The binder covered a largely helical surface of a bacterial GyrI-like small molecule binding domain-containing protein. There, tyrosines, a methionine and a leucine lay among charged side chains, bordered by loops bearing lysines and arginines.

Target sequence: MKLDLFKENKADYVAPKQPKLVSIKECCYLAINGQGAPGSAGFQEAIEALYAMAYTIKMTRKAAGKGDYTICKLEAQWWYEGNEDVAEVSQDQWSWQLLIRTPDTVEQADLQAASEVLIKKGKSTLTGNVQLIHLEEGRCLQVLHVGPYEDECRSIELLKDHAKELGLVFSGNHHEIYISDPRRTPAERLKTILRYPVSELEEGLPS

Starting minibinder, 69 residues: DDDEVELEIELKNGDTYTITVKKDYSKLWTDDDVPIFAYRIINDDGDDSYQVYVEKKDGEDEEYEVPVN

Predicted starting complex, target first:
């Protein structure tokens, strides 16, 4: 039996063309961190390391009789370390965490076993930097962005406007879930879920 | 600088795919949206090959080691 987290957690991936509030429970991820522009060599190498670990863990667990599951879509969180608006800084200064969601039955021992397999196969890249982490984003706004990544500002504006209508502000990192693969899908048809954690807008003194 | 390698993969059902990987590895989709992921490995005896995973929606996933000729 093959677990499909996307199908089992449909509520986490609800992203209509108008922003929607969702509650994102604690999720388990394989993660790798870095800095630099999307599409840079370092970014691509990190994606490759993340997938190599993800598939090796899956197959190692399956061979050990620990069940099987579908590898989830690539996700990323993005931020800028400084105080400037992210739109005003070069992409090569952006920080990122690449993510692949895993079942919560995946443990550190599984990463260790997969690392040993990859070492024996002569894989000598960034796979040792892949970590197992837990993130709980809680209350978030989500929207489906259809089109090129460079047009996301329009969808982010929808998220900001809807947050204002609800008395909310963004309170966490920009989170993207890549539904479409850019190597196969033309830019105008790319589908990306954009997500921001939100919290109450804090007023000043009581009126 | 074109460090591309073509790999030919035959699934258990007899379907074949040709994928092109650059020096490192690629994730691809077939015409029927079957994900294929490949990465280069160096075996203990120094021969290069690619580890290839084919993730199937309604069947057993397949994995292959494809030698570099």
């Amino acid at each position: 039996m093959k677990l499909d987290l996307f199908k089992e957690n449909k509520a986490d991936y609800v992203a209509p063309k108008q922003p929607k509030l969702v509650s994102i429970k604690e999720c388990c991820y394989l993660a790798i961190n870095g800095q630099g522009a999307p599409g840079s060599a370092g970014f691509q190498e990190a994606i490759e390391a993340l997938y190599a670990m993800a598939y090796t863990i899956k197959m190692t667990r399956k061979a050990a009789g620990k069940g099987d599951y579908t590898i989830c879509k690539l996700e990323a969180q993005w931020w800028y370390e400084g105080n400037e608006d992210v739109a005003e800084v070069s992409q090569d200064q952006w920080s990122w965490q690449l993510l692949i969601r895993t079942p919560d039955t995946v443990e550190q021992a599984d990463l260790q076993a997969a690392s040993e397999v990859l070492i024996k196969k002569g894989k000598s890249t960034l796979t040792g930097n892949v970590q197992l982490i837990h993130l709980e984003e809680g209350r978030c706004l989500q929207v489906l962005h259809v089109g090129p990544y460079e047009d996301e500002c329009r969808s982010i504006e929808l998220l900001k406007d809807h947050a204002k209508e609800l008395g909310l502000v963004f309170s966490g990192n920009h989170h993207e879930i890549y539904i479409s693969d850019p190597r196969r899908t033309p830019a105008e048809r790319l589908k990306t879920i954009l997500r921001y954690p939100v919290s109450e807008l804090e007023e000043g003194l009581p009126s | 600088d074109d460090d591309e390698v073509e790999l030919e993969i035959e699934l258990k059902n007899g379907d074949t795919y040709t994928i092109t990987v650059k020096k490192d590895y690629s994730k691809l989709w077939t015409d029927d949206d079957v994900p294929i992921f490949a990465y280069r490995i160096i075996n203990d005896d120094g021969d290069d090959s690619y580890q290839v995973y084919v993730e199937k929606k309604d069947g057993e996933d397949e994995e292959y080691e494809v030698p570099v000729n």

All structures and all gains or losses in binding were computed, and none was checked by experiment. Each variant was made from the current lead, the best design up to that point, and compared with it.

## Variant 1: D44L

D44L, in a binder loop, was computed to be unfavorable. Neither this variant nor the starting design could be placed reliably on the target, so no contacts explained the cost of trading an acid for leucine.

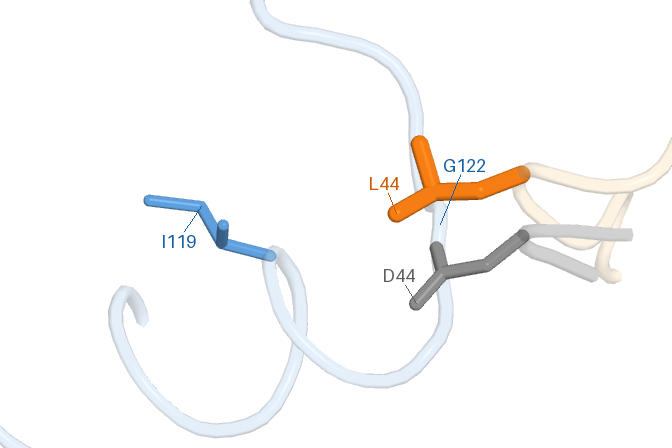
D44L near target Ile119 and Gly122, with the old side chain gray, the new one orange and target residues blue. Each close-up shows one of several predicted models, with close polar atoms joined by dashes; the text counts only contacts that most of the models share.

## Variant 2: Y53F

Y53F, in strand 5, was computed to be favorable and was carried forward. The binder, previously without a reliable placement, now rested Phe53 against the target's helical Tyr55 and Met59. Removing the hydroxyl probably suited this nonpolar patch, since burying a polar group without a partner is costly.

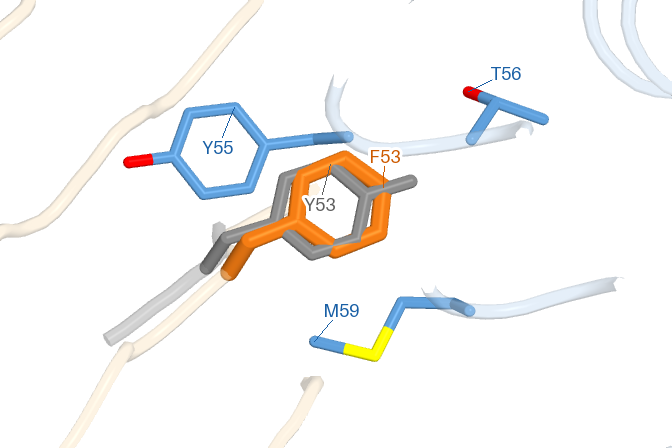
Y53F with target Tyr55, Thr56 and Met59.

## Variant 3: S26A and P35S

Together, S26A in strand 3 and P35S in strand 4 were computed to be strongly favorable, and both were kept. Neither old residue had a steady contact, and the new ones only grazed target Arg183 and Tyr55, respectively. However, the backbones of binder Arg40 and Ile42 gained hydrogen bonds to target Lys123 and Lys121. Proline lacks an amide hydrogen, so its removal may have regularized strand 4, although neither edit was tested alone.

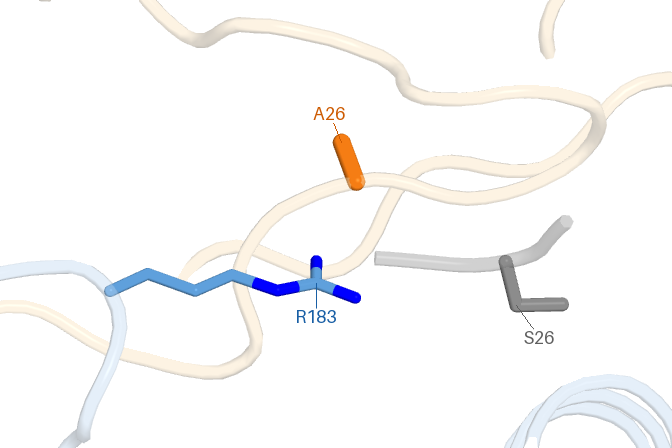
S26A with target Arg183.

## Variant 4: R40S

The strand 4 edit R40S was computed to be unfavorable. Binder Arg40 had made a backbone hydrogen bond to target Lys123, which serine merely brushed, and binder Glu55 lost its packing on target Ile71. Side chains can influence even a backbone contact, perhaps by positioning the strand.

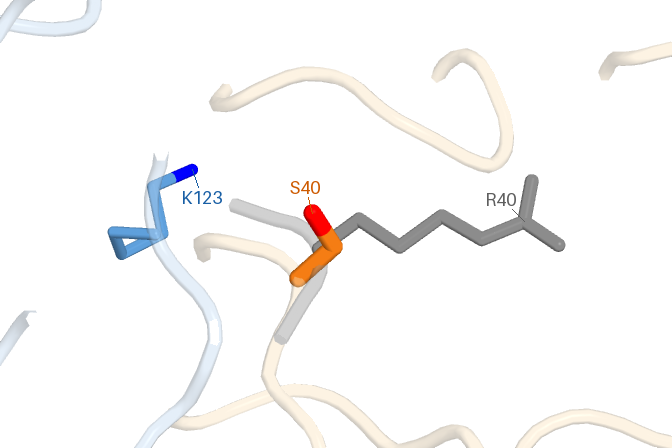
R40S with target Lys123.

## Variant 5: S35T

An unfavorable change was computed for S35T, also in strand 4. Serine and threonine both made only glancing contact with target Tyr55, leaving the cost of the extra methyl group unexplained.

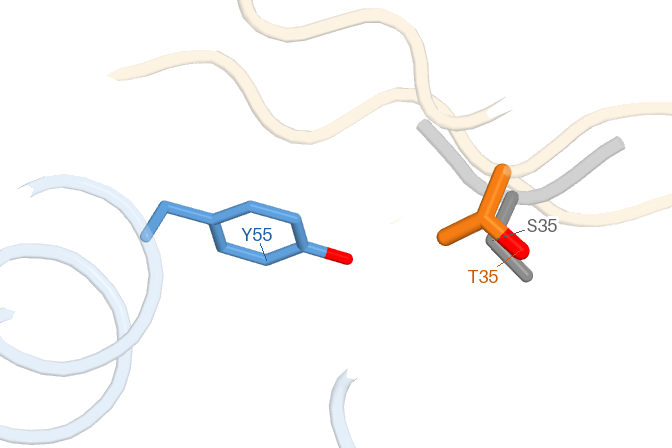
S35T with target Tyr55.

## Variant 6: L28Y and Y39F

The pairing of L28Y in strand 3 with Y39F in strand 4 was computed to be favorable and became the current lead. Binder Leu28 had lain against target Tyr51, whereas tyrosine reached target Arg183 and Arg184, whose flat charged groups can pair well with rings. The backbone of binder Trp29 gained a hydrogen bond to target Asp181. Binder Phe39 retained the packing on target Ala52, Leu118 and Lys123. The two contributions could not be separated.

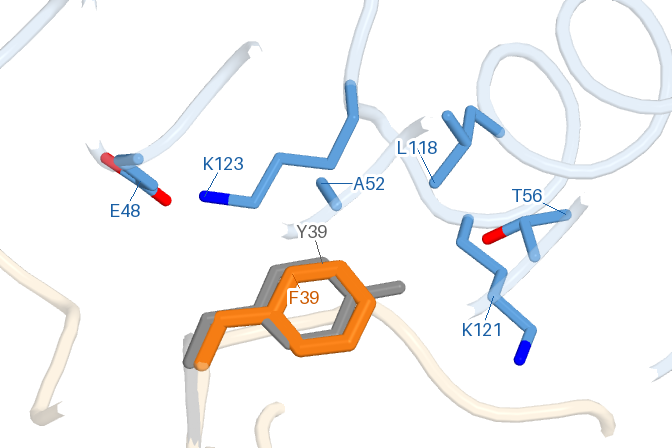
Y39F among target residues including Ala52, Leu118 and Lys123.

## Variant 7: F53L and E55Y

F53L with E55Y, both in strand 5, was computed to be strongly unfavorable, and no dependable binding arrangement remained. Binder Glu55 had formed a salt bridge with target Lys58 and hydrogen bonds to target Tyr55 and the Ile71 backbone. A bulky, neutral tyrosine probably could not sustain that network, though losing the binder's Phe53 ring from target Tyr55 and Met59 may also have mattered.

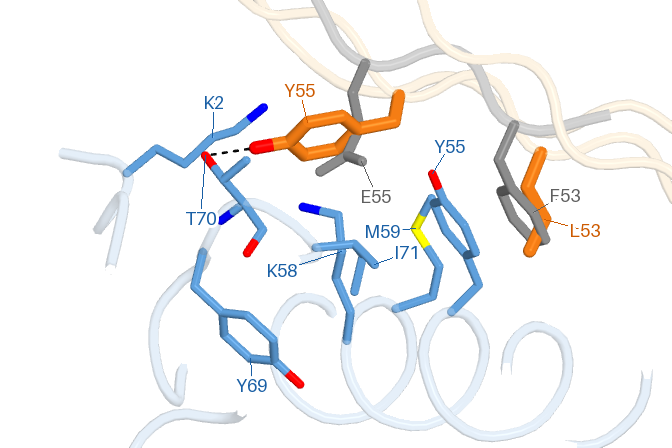
E55Y and F53L with target Tyr55, Lys58, Met59 and Ile71.

## Variant 8: Y17I and K27R

Combining Y17I in strand 2 with K27R in strand 3 was computed to be unfavorable. Binder Lys27 had packed against target Tyr51 and hydrogen-bonded to target Tyr55; arginine instead lay against the like-charged target Arg183. Binder Tyr25 also lost a hydrogen bond to target Gln44. Binder position 17 had no lasting target contact in either form, but could have affected the fold.

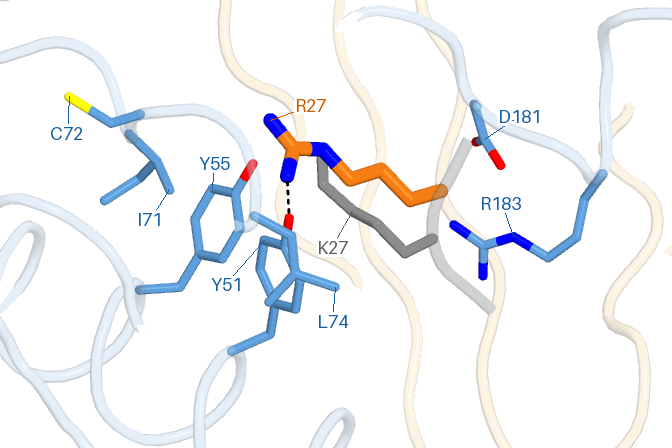
K27R with target Tyr51, Tyr55 and Arg183.

## Variant 9: Y25R, Y28L, F39Y and R40S

Y25R, Y28L, F39Y and R40S were jointly computed to be favorable, and all were carried forward, undoing variant 6. The binder shifted on the target. Its loop residue Tyr25 had contacted target Gln44, Ile47 and Glu48, while Arg25 formed a salt bridge with that glutamate. Binder Leu28 left its arginine packing for target Tyr51 and Tyr55, binder Tyr39 kept only target Leu118, and binder position 40 lost its backbone hydrogen bond.

Elsewhere, binder Asp24 paired with target Lys123, and the binder's Ala26 backbone bonded to target Glu48. These new polar contacts may have outweighed R40S, which had been unfavorable alone.

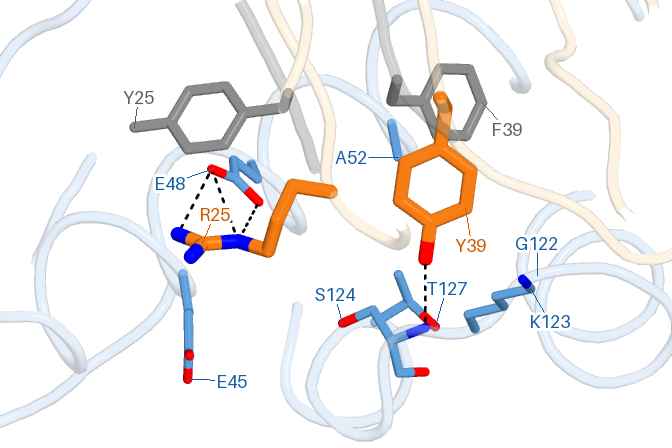
F39Y and Y25R with target Glu45, Glu48, Ala52 and Lys123.

## Variant 10: R25L, L28D, K57Y and D61E

The set R25L, L28D, K57Y and D61E was computed to be highly unfavorable, leaving the binder's placement uncertain. It removed the binder arginine paired with target Glu48 and put a charge where leucine had met target Tyr51 and Tyr55. It also lengthened binder Asp61, the loop partner of target Lys2 and Lys58. Binder Lys57 had made no steady contact, but no single edit could be blamed or cleared.

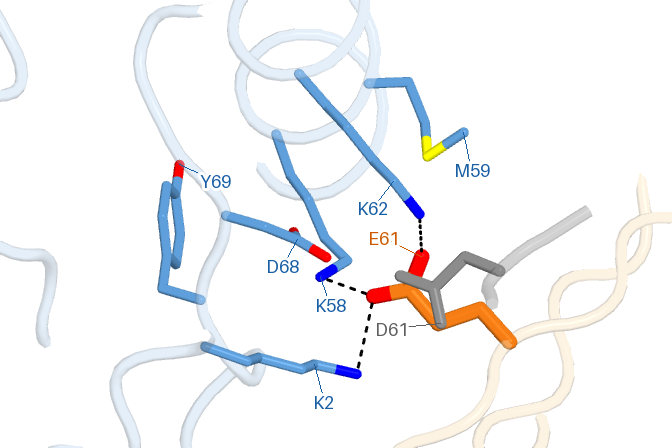
D61E with target Lys2, Lys58 and Asp68.

## Variant 11: T30D, Q51F, F53Y and E55Q

A strongly unfavorable result was computed for T30D, Q51F, F53Y and E55Q. In strand 3, binder Asp30 kept the backbone bond to target Arg184 but brought a like charge near target Asp181. Q51F exchanged a hydrogen bond to target Lys121 for packing on target Met59, and F53Y restored the hydroxyl removed earlier. Binder Gln55 lacked the salt bridge to target Lys58 and the hydrogen bond to target Tyr55. Several costs probably accumulated.

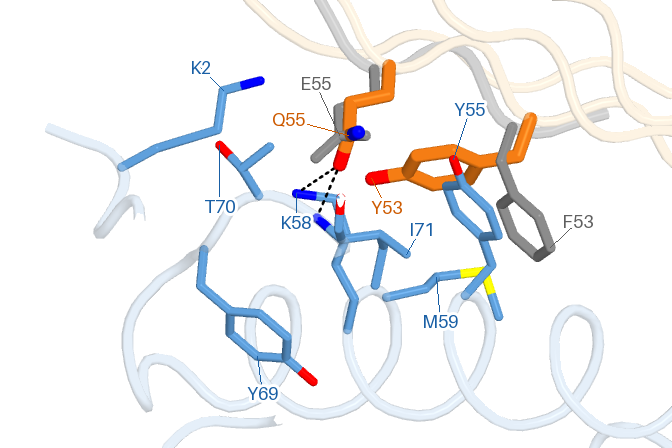
E55Q and F53Y with target Tyr55, Lys58, Met59 and Ile71.

## Variant 12: L28N and E55K

L28N plus E55K was computed to be very unfavorable, with no trustworthy placement. Polar asparagine replaced the binder leucine that had covered target Tyr51 and Tyr55, while lysine reversed the charge facing target Lys58. Lost packing, repulsion or both could have been responsible.

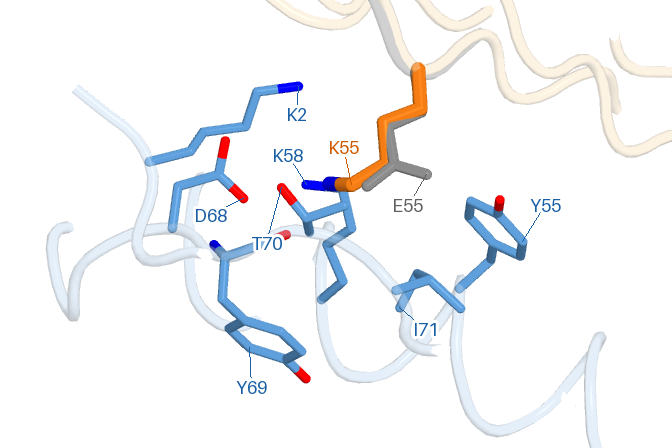
E55K with target Tyr55, Lys58, Thr70 and Ile71.

## Variant 13: S40W

On its own, S40W was computed to be strongly unfavorable. Binder Ser40 had skimmed target Lys121, Gly122 and Lys123. Tryptophan regained the backbone bond to Lys123, but that lysine lost its packing with binder Asp24 and Ile42 and its salt bridge with binder Asp48. The large ring apparently disturbed more than it supplied.

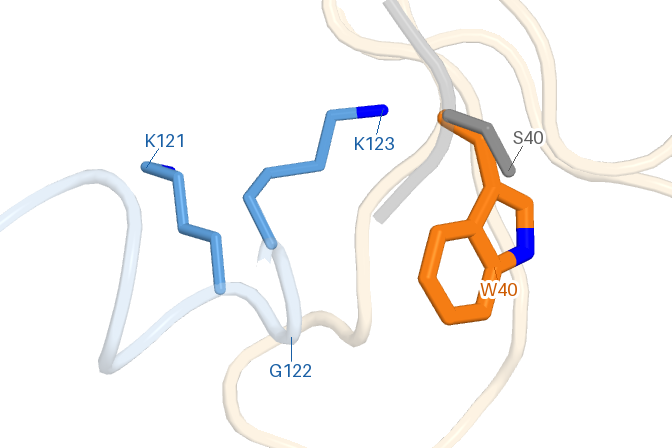
S40W with target Lys121, Gly122 and Lys123.

## Variant 14: L28I and E55Q

L28I and E55Q together were computed to be unfavorable. Binder Ile28 still touched target Tyr51 but no longer Tyr55. Binder Gln55 held the hydrogen bond to the target's Ile71 backbone while losing target Tyr55 and Lys58. Similar size seemed insufficient when branching and charge changed.

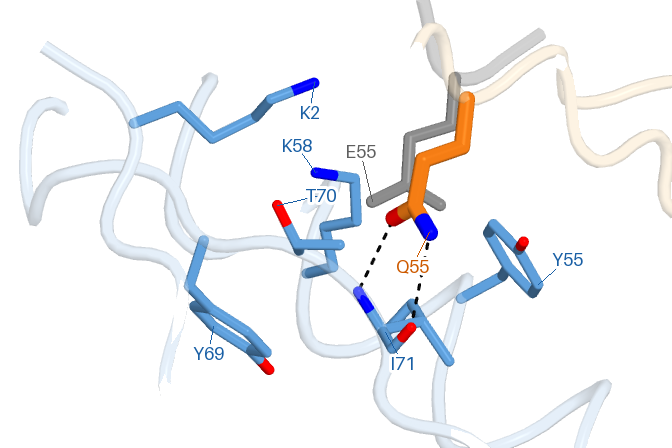
E55Q with target Tyr55, Lys58, Thr70 and Ile71.

## Variant 15: E63R

In strand 6, the charge reversal E63R was computed to be highly unfavorable. Both side chains only grazed target Met59, so local contacts did not explain the result. Elsewhere, binder Asp24 and Ile42 lost contacts with target Lys123. A less negative binder may have been less attracted to this lysine-rich surface.

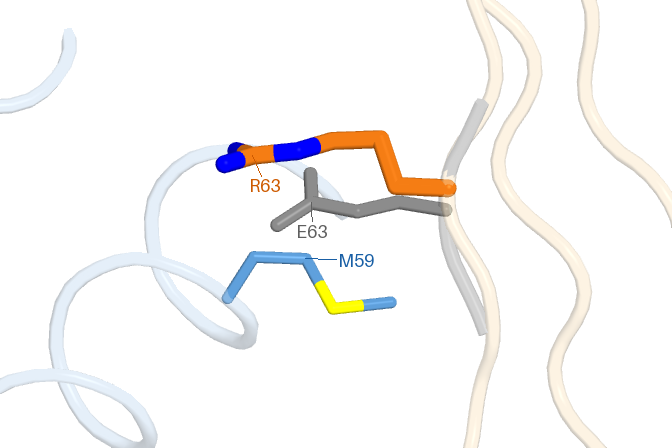
E63R with target Met59.

## Variant 16: S35N

S35N was computed to be roughly neutral, and the current lead was retained. Like serine, asparagine scarcely met target Tyr55. Binder Ser40 gained a hydrogen bond to target Lys123 and binder Glu60 a salt bridge to target Lys62, without a clear predicted benefit.

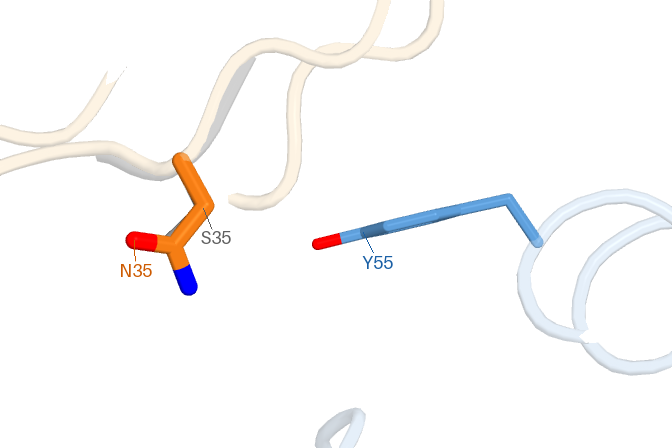
S35N with target Tyr55.

## What the predictions favored

Variant 9 was the best design overall, computed to be far more favorable than the start. Its net edits were Y25R, S26A, P35S, R40S and Y53F.

Final sequence: DDDEVELEIELKNGDTYTITVKKDRAKLWTDDDVSIFAYSIINDDGDDSYQVFVEKKDGEDEEYEVPVN

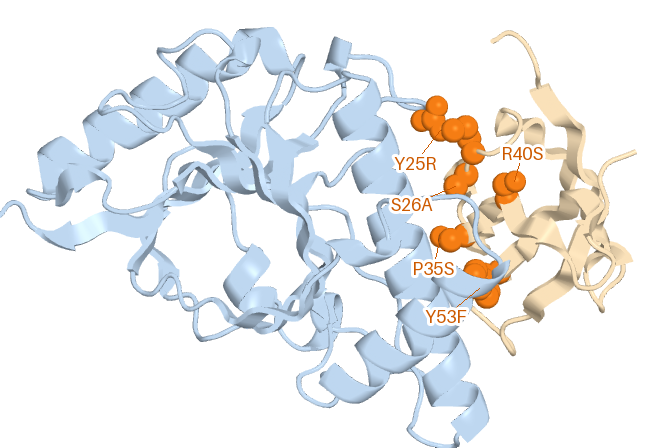
The final complex, with the target pale blue, the binder pale orange and side chains that differ from the start as orange spheres.

The predictions favored a nonpolar center, with binder Leu28, Phe37 and Phe53 covering the patch formed by target Tyr51, Ala52, Tyr55 and Met59. Complementary charges surrounded it: binder Arg25 for target Glu48, binder Asp24 and Asp48 for target Lys123, and binder Glu55 and Asp61 for target Lys58. Backbone hydrogen bonds from binder Ala26, Leu28, Thr30 and Ile42 secured the strands, and serine or asparagine suited binder position 35.

On the binder, the predictions argued against tryptophan at 40, arginine at 63, threonine at 35, leucine at 44 and a ring hydroxyl at 53. Every variant that replaced Glu55 or put aspartate or asparagine at 28 also fared worse, though always alongside other edits. The favored pattern was hydrophobic side chains over the target's tyrosines, with acids facing its lysines.